A minibinder for a LysR substrate-binding domain, followed design by design

The target is a LysR substrate-binding domain-containing protein from Actinomycetes. No one measured binding here: every structure and every outcome below was computed by a structure prediction model.

Target sequence: MHSTTLRVGFVPGVEPDRFMRRWKSGRREAWLELVPVPLSRQHAALAEGEVDMCFVRLPLPDGPATEALHMVPLWEERAAIVVGDENVLSLLDEIGEDDLAEETEIPAAHEDDAADRVAVVAAGVGYTRMPLSVARLHHRKDAVSRPLRDGTPTRIALAWPRAADDPVRQEFVGVVRGRTARSSR

Starting design, a 67-residue minibinder: MIVRFKYGDGPEYELELDKEDLQNGMTFESYYKYRVENLKEDFPDIDENDESLRAFFRAAYEELVNQ

Here is the predicted structure of the unmutated complex.
Amino acid sequence: MHSTTLRVGFVPGVEPDRFMRRWKSGRREAWLELVPVPLSRQHAALAEGEVDMCFVRLPLPDGPATEALHMVPLWEERAAIVVGDENVLSLLDEIGEDDLAEETEIPAAHEDDAADRVAVVAAGVGYTRMPLSVARLHHRKDAVSRPLRDGTPTRIALAWPRAADDPVRQEFVGVVRGRTARSSR
Amino acid sequence: MIVRFKYGDGPEYELELDKEDLQNGMTFESYYKYRVENLKEDFPDIDENDESLRAFFRAAYEELVNQ
Repeated sequence: MHSTTLRVGFVPGVEPDRFMRRWKSGRREAWLELVPVPLSRQHAALAEGEVDMCFVRLPLPDGPATEALHMVPLWEERAAIVVGDENVLSLLDEIGEDDLAEETEIPAAHEDDAADRVAVVAAGVGYTRMPLSVARLHHRKDAVSRPLRDGTPTRIALAWPRAADDPVRQEFVGVVRGRTARSSR
Repeated sequence: MIVRFKYGDGPEYELELDKEDLQNGMTFESYYKYRVENLKEDFPDIDENDESLRAFFRAAYEELVNQ
């Protein structure tokens, strides 16, 4: 019987189910628990020990707390524009900055307000920006998300404290990278 | 999807690849960059411009896209 649990946080837009599937398919020394973490909490959840590792959206704040983390950069996320389904921009496959010149932006008021901004644009008011992964998480029939042409991507990374690094965490890193039990870990 | 990967004269690796690895809208070039970065720990001298390596991941990418 495993006596330990590895708690791995993930921020909105990250879909970690395949990592759980891979973890369960092998022989592991720990149980894996996936913990949803609000974007505003991604750094603090690690620092306070709420999670042992976390899929974070970069950048993290500069400073000693971030420098104390191992970081494994993973995939990029495209930037997206979200508008209501009756907005003429919904007719485009991709939206460019020049398409937005006469539109009203609904800006983020705080890090965790993506769903609220989707609701506003779904009601027909302006447009909002977020990673495409986050837009898809908050999909609605009355809203449309489109990639932003030439938008700056965000990056997902797996982070954990350097001081807490151990074989179990390294095993999970291997799982995230797709290595099987046949591969050297 | 399980694929087998060998770089140079090194040992054969198995990789478990999933369609979810292809963030929606990910191009082959973005996918390939992601894979090369993940392999650098095991293959520090990996050549991103190696045509055999690119062909391997292009085949994997196309398989995943068609799932």

In its modelled pose, the starting design met the target with its second strand, the loop after that strand, and its first helix. Strand residue E14 paired backbone to backbone with the target's T180, and E16 did the same with the target's G178. In the loop, the binder's D18 and D21 formed salt bridges with target arginines R18, R21 and R22. On the helix, Y34 packed against the target's L74 and W75, while E41 and D42 paired with its R177 and R179. This face of the target is rich in arginine, with a small acidic patch at E76 and E77. Each design below changed the working design, meaning the best one so far, and replaced it only if predicted to be better.

Design 1. Given D18E, G25L and R35W, the model expected binding that was about unaltered, so the working design stayed as it was. In the loop, the binder's D18 had packed on the target's R18 and formed salt bridges with R21 and R22; E18 kept both salt bridges but not the packing. G25 had only grazed the target's R78 and R136, and L25 held no lasting contact. On the helix, the side chain of R35 had hydrogen-bonded to the backbone of the target's R177, whereas W35 merely brushed R177 and G178. The pose also shifted, with strand contacts both lost and gained. Glutamate carries the same charge as aspartate, which probably explains why the salt bridges at position 18 survived.

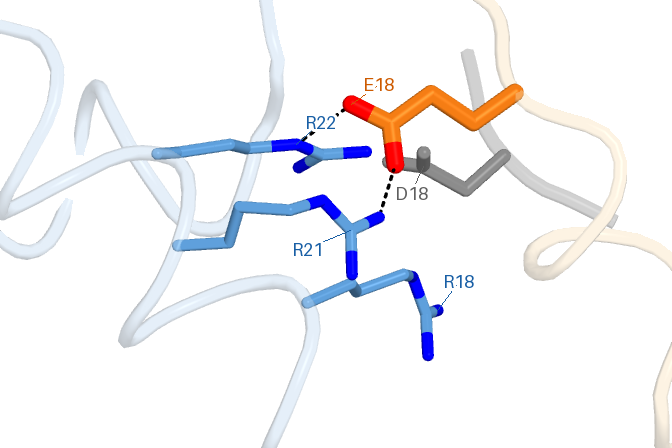
D18E in close-up, with the old side chain in gray, the new one in orange and target residues R18, R21 and R22 in blue. Throughout, dashed lines are the polar contacts of just the one model drawn; some don't hold up in repeat predictions, and the text doesn't count them.

Design 2. I'd call D21Q with Q23M a clear loser for predicted binding, far behind the working design, and it was not carried forward. Both residues sit in the loop. The binder's D21 had formed salt bridges with the target's R18 and R22, and Q23 had touched W75 lightly. The model could not place the changed binder with confidence, so there were no new contacts to read. Glutamine has no charge to offer two arginines, which may have contributed, but the two mutations were not tested apart.

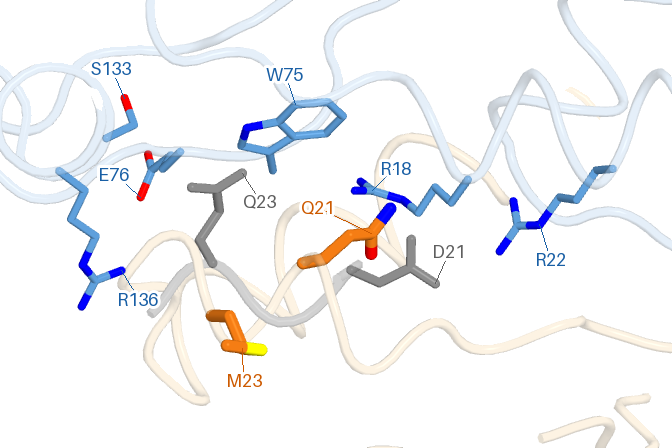
D21Q and Q23M in close-up, with target residues R18, R22, W75 and R136 among those drawn.

Design 3. After Q23E, N24D and E41L, the binder was predicted to show a gain in affinity, and it became the working design. In the loop, Q23 and N24 had made only slight contacts. E23 now hydrogen-bonded to the target's W75 and packed on it, despite sitting near the like-charged E77. D24 packed on the target's L132 and R136 and formed a salt bridge with R136. On the helix, L41 still packed on the target's R177 but gave up the salt bridge E41 had made. Nearby, the binder's N38 gained hydrogen bonds to R177. A negative charge within reach of R136 is a likely part of the gain, though the three changes came together.

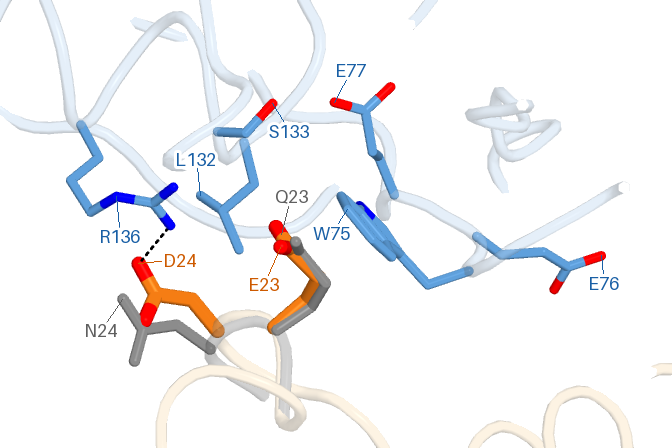
Q23E and N24D in close-up, with target residues W75, E77, L132 and R136 among those drawn.

Design 4. Against the target, the form with K33R and L39A was predicted to perform better than the working design, and it took over that role. Both positions are on the first helix. The binder's K33 had formed a salt bridge with the target's E76; R33 kept it, though it also came near the like-charged R155. Position 39 had no steady contact with the target before or after. Elsewhere, the binder's E16 began packing on the target's G178, while E37 lost a salt bridge with R155. Arginine preserves the positive charge that suits E76, but the contacts don't clearly explain the improvement.

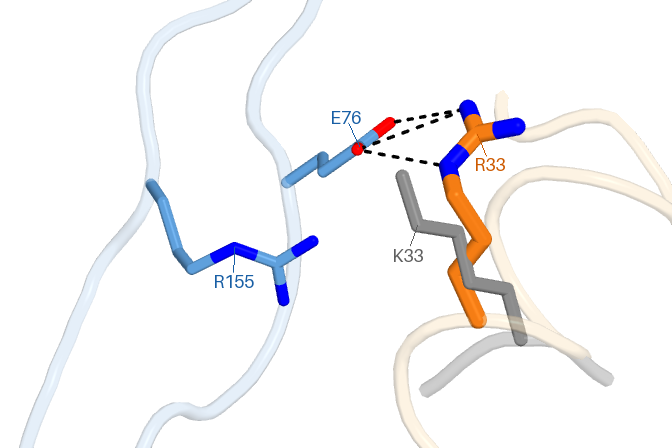
K33R in close-up, with target residues E76 and R155.

Design 5. Given Y13M, E14L and E16Q, the model expected diminished binding, and the working design was kept. All three positions lie on the second strand. M13 packed on the target's R179 just as Y13 had. E14 had hydrogen-bonded to and packed on T180 and formed a salt bridge with R182; L14 paired with T180 backbone to backbone and packed on S183 instead. Q16 kept the packing on R22 and G178 and the backbone pairing with G178. In the loop, the binder's E23 lost its salt bridge with R136. Leucine cannot pair with a charged arginine, so the lost link to R182 may have mattered, but the contacts cannot divide the blame.

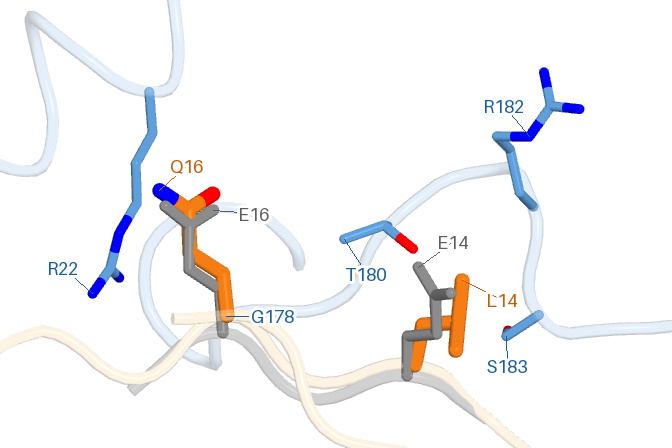
E14L and E16Q in close-up, with target residues R22, G178, T180, R182 and S183.

Design 6. I'd call the combination of E20Q, E23L and L41R a heavy loser for predicted binding, and it was set aside. In the loop, the binder's E20 had packed on the target's R18 and formed a salt bridge with R21, while E23 had bonded to and packed on W75 and paired with R136. On the helix, L41 had packed on V72 and R177. The model found no arrangement it could trust, so the new side chains have no contacts to describe. Two negative charges were removed and a positive one added opposite an arginine-rich surface, a plausible reason for the large drop.

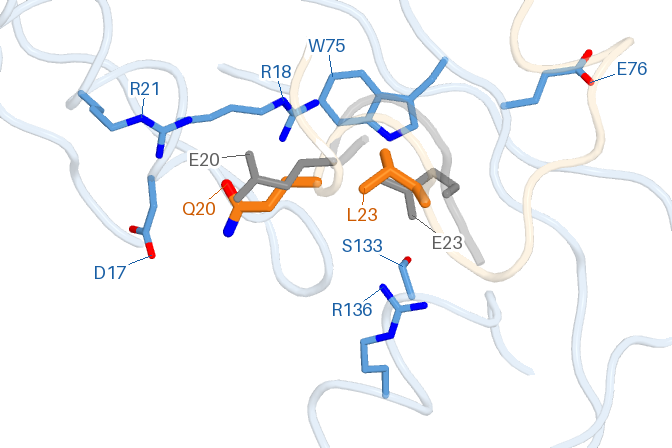
E20Q and E23L in close-up, with target residues R18, R21, W75 and R136 among those drawn.

Design 7. After L15S and E20M, the binder was predicted to show a large loss in affinity relative to the working design, which stayed in place. On the second strand, the binder's L15 had touched the target's R177 and G178 only lightly. In the loop, E20 had packed on R18 and paired with R21. Again the model settled on no dependable pose. Methionine cannot form a salt bridge with R21, which may be part of the cause, but the serine change was not isolated.

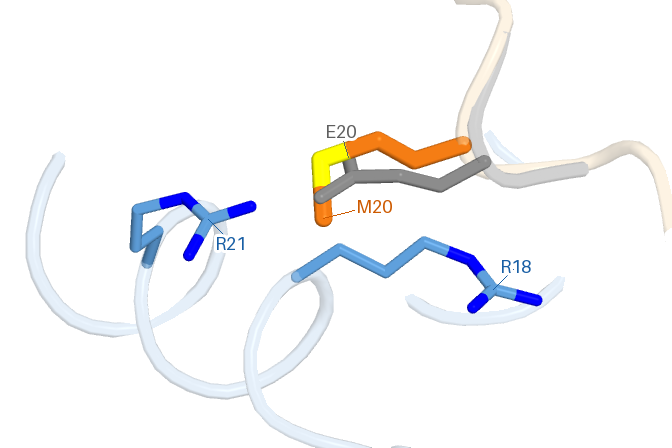
E20M in close-up, with target residues R18 and R21.

Design 8. Against the target, the form with E14R, E20D and D24E was predicted to perform worse than the working design, and it was not carried forward. On the strand, E14 had hydrogen-bonded to and packed on the target's T180 and paired with R182; R14 kept only a hydrogen bond to T180. In the loop, D20 held on to the packing on R18 and the salt bridge with R21, and its backbone added a hydrogen bond to R18. E24 still packed on L132 and formed a salt bridge with R136. The visible losses were at position 14, where a positive side chain would be expected to repel R182.

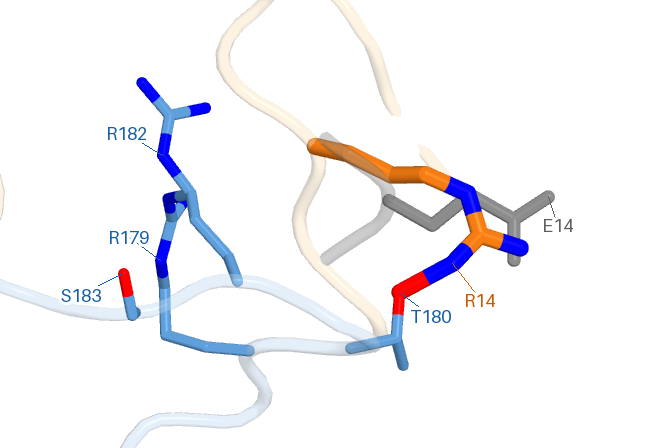
E14R in close-up, with target residues R179, T180, R182 and S183.

Design 9. Given E20M and S30E, the model expected severely diminished binding, and the working design remained. The binder's E20 had packed on the target's R18 and paired with R21 from the loop, while S30, on the first helix, had hydrogen-bonded to E76. No reliable pose emerged, so the replacements could not be traced. Methionine removes the charge that suited R21, and a glutamate at position 30 would bring a negative charge towards the negative E76. Either could have hurt.

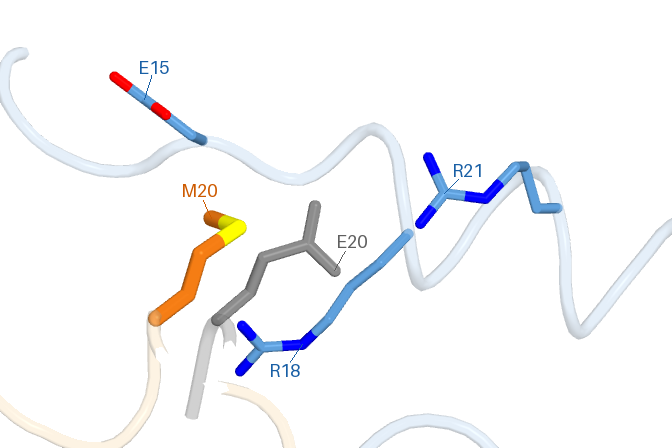
E20M in close-up, with target residues E15, R18 and R21.

Design 10. I'd call N38L with A59G a winner for predicted binding, and it became the working design. On the first helix, the binder's N38 had packed on the target's R177 and hydrogen-bonded to it through both side chain and backbone; L38 kept only the packing. Position 59, on the second helix, had no steady contact in either version. Neighbouring residues gained instead: Y34 hydrogen-bonded to the target's R18, the side chain of R35 to the backbone of R177, and E37 packed on P73. Those gains may have outweighed the lost polar contacts, but L38's own contacts don't account for the improvement.

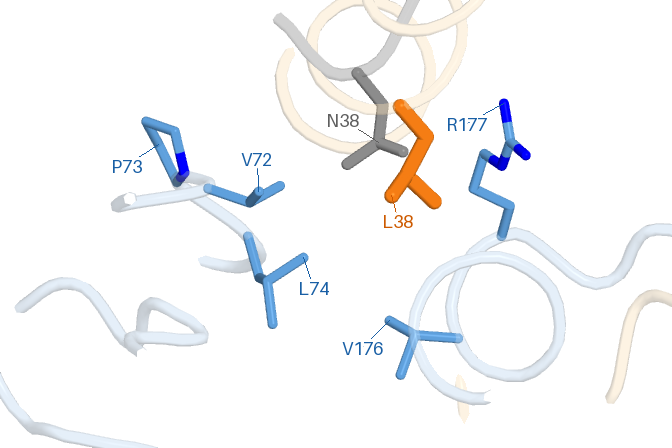
N38L in close-up, with target residues V72, P73, L74, V176 and R177.

Design 11. After Y13E and E37D, the binder was predicted to show a gain in affinity over the working design, and it replaced it. On the second strand, E13 kept the packing on the target's R179 that Y13 had made and added a salt bridge with R177. On the helix, D37 exchanged E37's packing on P73 for a salt bridge with R155. The binder's L15 also began packing on R179 and L38 on L74, while L41 let go of R177. Both mutations gave a negative side chain an arginine partner, a likely source of the gain, though their shares cannot be separated.

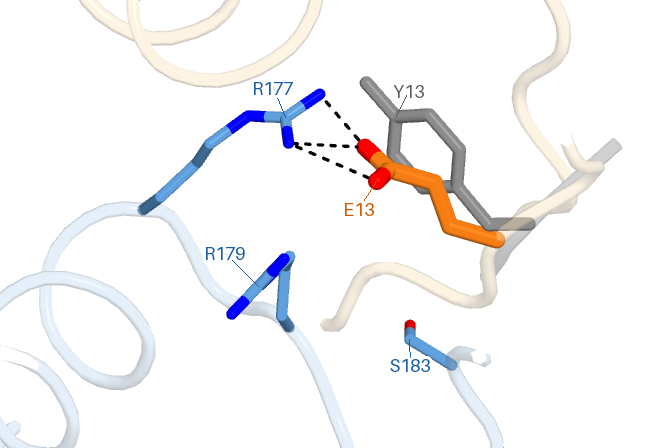
Y13E in close-up, with target residues R177, R179 and S183.

Design 12. Against the target, the form with D37E and L38E was predicted to perform far worse than the working design, which was retained. Both changes are on the first helix. E37 only grazed the target's R155, where D37 had formed a salt bridge. E38 lost the packing on L74 but paired with R177 and R179. Meanwhile the binder's E13 lost its contacts with those same two arginines, and E14 lost its backbone pairing with T180. The new glutamate may have competed with E13 for the same partners, so extra salt bridges at one position brought no overall benefit.

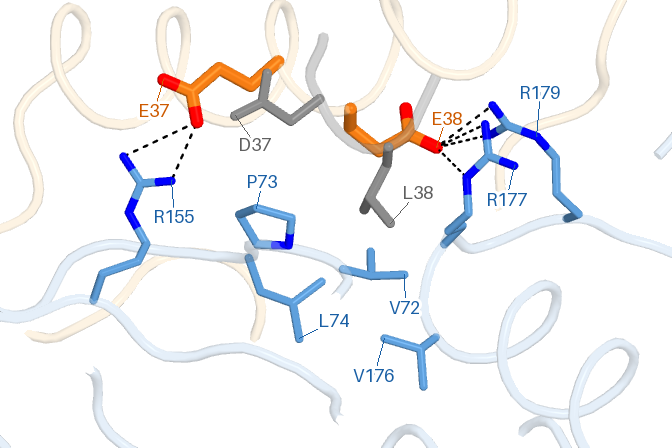
D37E and L38E in close-up, with target residues L74, R155, R177 and R179 among those drawn.

Design 13. Given I2L and E20R, the model expected diminished binding, and the working design was kept. On the first strand, position 2 touched the target's T180 lightly in both versions. In the loop, R20 still packed on the target's R18 but exchanged E20's salt bridge with R21 for one with E15. The binder's D18 also lost its salt bridge with R22, while E16 gained one. A positive side chain cannot pair with R21, and the new link to E15 apparently did not make up for it.

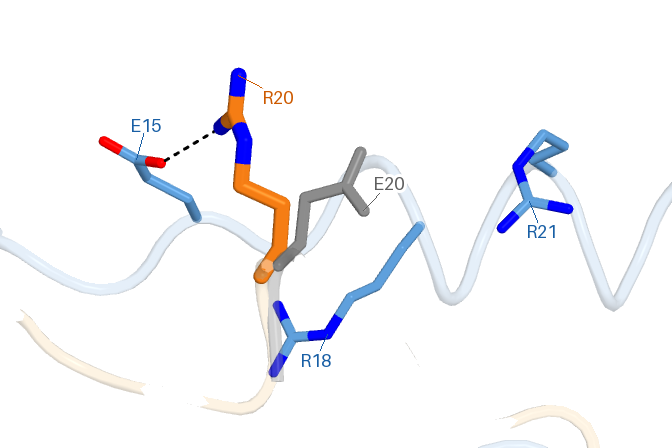
E20R in close-up, with target residues E15, R18 and R21.

Design 14. I'd call I2N with E20W a loser for predicted binding, and it went no further. N2 lost the light touch on the target's T180 that I2 had made. In the loop, W20 barely reached R18 and had no salt bridge with R21, and on the strand E16 lost its backbone hydrogen bond to R22. Tryptophan is large and aromatic but uncharged, so it probably could not replace what glutamate offered R21.

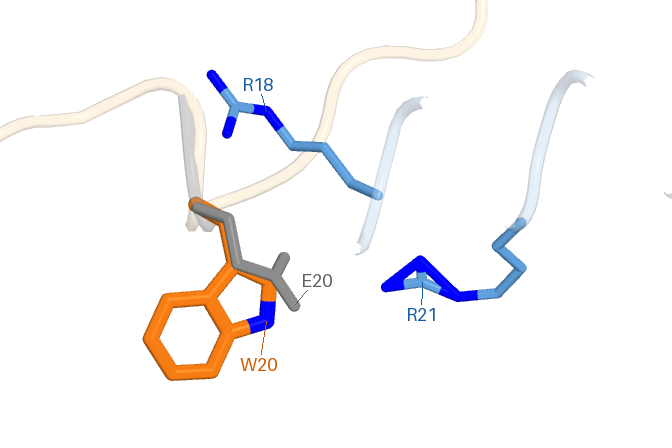
E20W in close-up, with target residues R18 and R21.

Design 15. After E13D, E16G and F43Q, the binder was predicted to show a loss in affinity relative to the working design, which stayed. On the strand, D13 kept the salt bridge with the target's R177 and the packing on R179, and added a salt bridge with R185. G16 kept its backbone pairing with G178 but lost the backbone hydrogen bond to R22. Just past the helix, F43 had brushed R177, and Q43 had no steady contact; the neighbouring D42 stopped packing on R177. Since D13 kept its charge and its partners, the contacts at that position don't explain the decline.

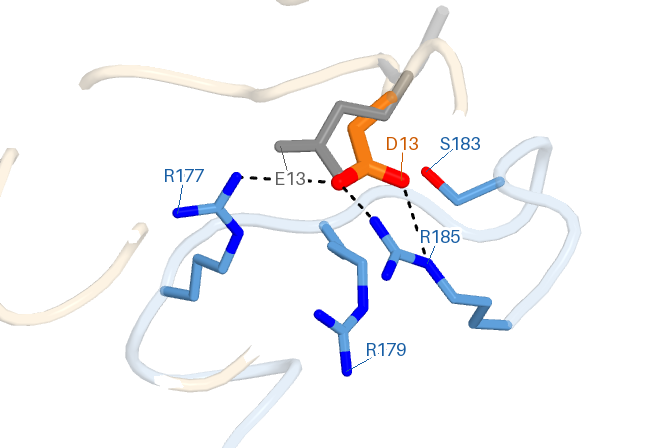
E13D in close-up, with target residues R177, R179, S183 and R185.

Design 16. Against the target, the form with E14V and D42A was predicted to perform about on a par with the working design, which was left unchanged. On the strand, V14 kept the backbone hydrogen bonds with the target's T180 and S183 but lost E14's packing on T180 and R182. On the helix, A42 only touched R177, where D42 had paired with R177 and R179. The binder's E13 gained a salt bridge with R179, and L41 packed on R177. These gains may have offset the lost charges.

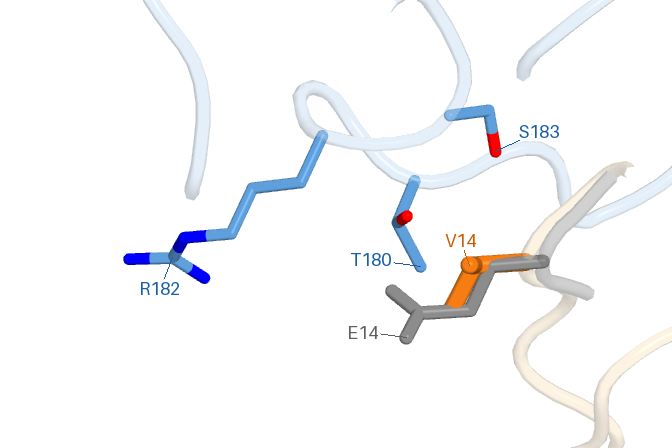
E14V in close-up, with target residues T180, R182 and S183.

Design 17. Given E13K and G25I, the model expected severely diminished binding, and the working design remained. On the strand, E13 had paired with the target's R177 and packed on R179; K13 instead sat near R179 with the same charge. In the loop, I25 packed on W75, where G25 had only grazed R78, but the binder's E23 lost its hydrogen bond to W75 and its packing there. Repulsion between lysine and arginine is a likely factor, though the loop change may also have contributed.

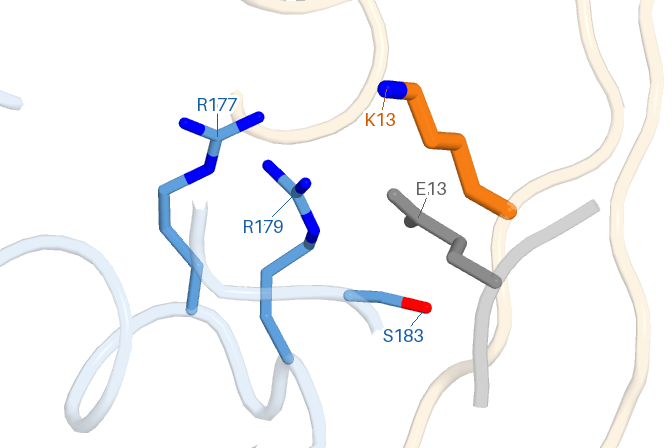
E13K in close-up, with target residues R177, R179 and S183.

Design 18. I'd call E13R, D24F and G25L together a heavy loser for predicted binding, and they were not adopted. On the strand, R13 held no steady contact in place of E13's salt bridge with the target's R177 and packing on R179. In the loop, F24 packed on P73 and R155 but gave up D24's packing on L132 and salt bridge with R136, and L25 made no lasting contact. The pose shifted, and the binder's E14 lost its backbone pairing with T180. Replacing two negative side chains, one with a positive one, plausibly weakened the fit to the arginines.

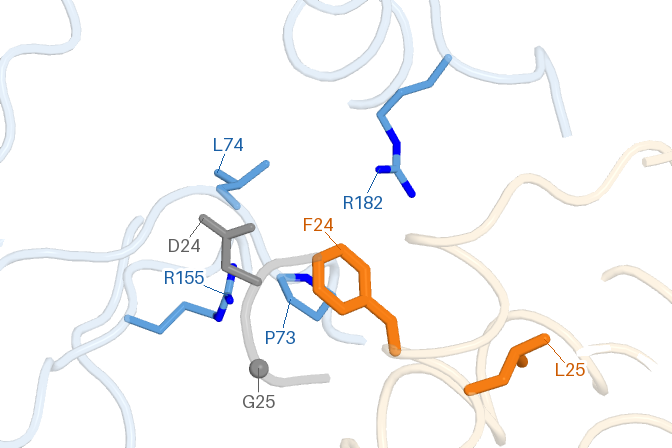
D24F and G25L in close-up, with the old binder laid onto the new pose and target residues P73, L74, R155 and R182.

The best design overall was Design 11, which carried the mutations of Designs 3, 4, 10 and 11 and was predicted to bind far better than the starting design.

Final sequence: MIVRFKYGDGPEEELELDKEDLEDGMTFESYYRYRVDLAKLDFPDIDENDESLRAFFRGAYEELVNQ

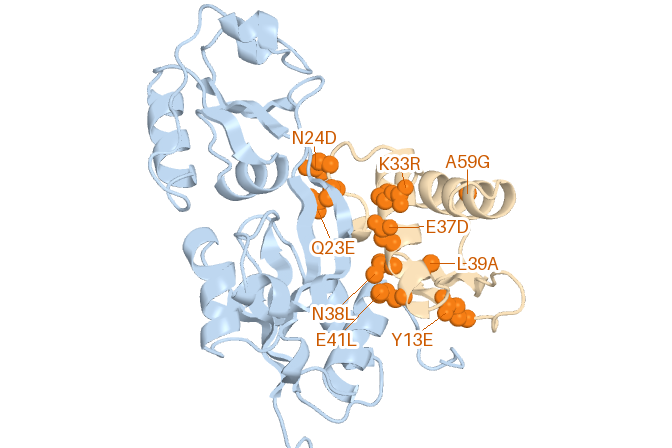
The whole final complex, with the target in pale blue, the binder in pale orange and the side chains that differ from the start shown as orange spheres.

What this target wants from a binder, as far as the predictions go, is negative charge placed opposite its arginines. In the loop, they favor acidic side chains at 18, 20, 21, 23 and 24, facing the target's R18, R21, R22 and R136. Position 20 has the most consistent record: every design that replaced its glutamate was predicted to be weaker, although a second mutation always came along, and aspartate there kept the main contacts. On the second strand, position 13 favors glutamate, and both designs with a positive residue there fell far behind. At 14, the backbone pairing with T180 seems to matter more than the side chain, since valine was tolerated alongside D42A, while arginine and leucine appeared only in weaker designs.

The first helix calls for more variety. Leucine at 38 suits L74 and R177, and leucine at 41 can pack on V72. Aspartate at 37 can reach R155, a positive side chain at 33 suits the acidic E76, and a small polar serine at 30 can hydrogen-bond to E76. Y34, packed on L74 and W75, was never varied, so its importance is untested.

The predictions advise against adding positive charge opposite the arginines, stripping acids from the loop, or gaining a salt bridge that pulls partners from a neighbour. Most mutations were tested in company, so these remain leanings rather than rules.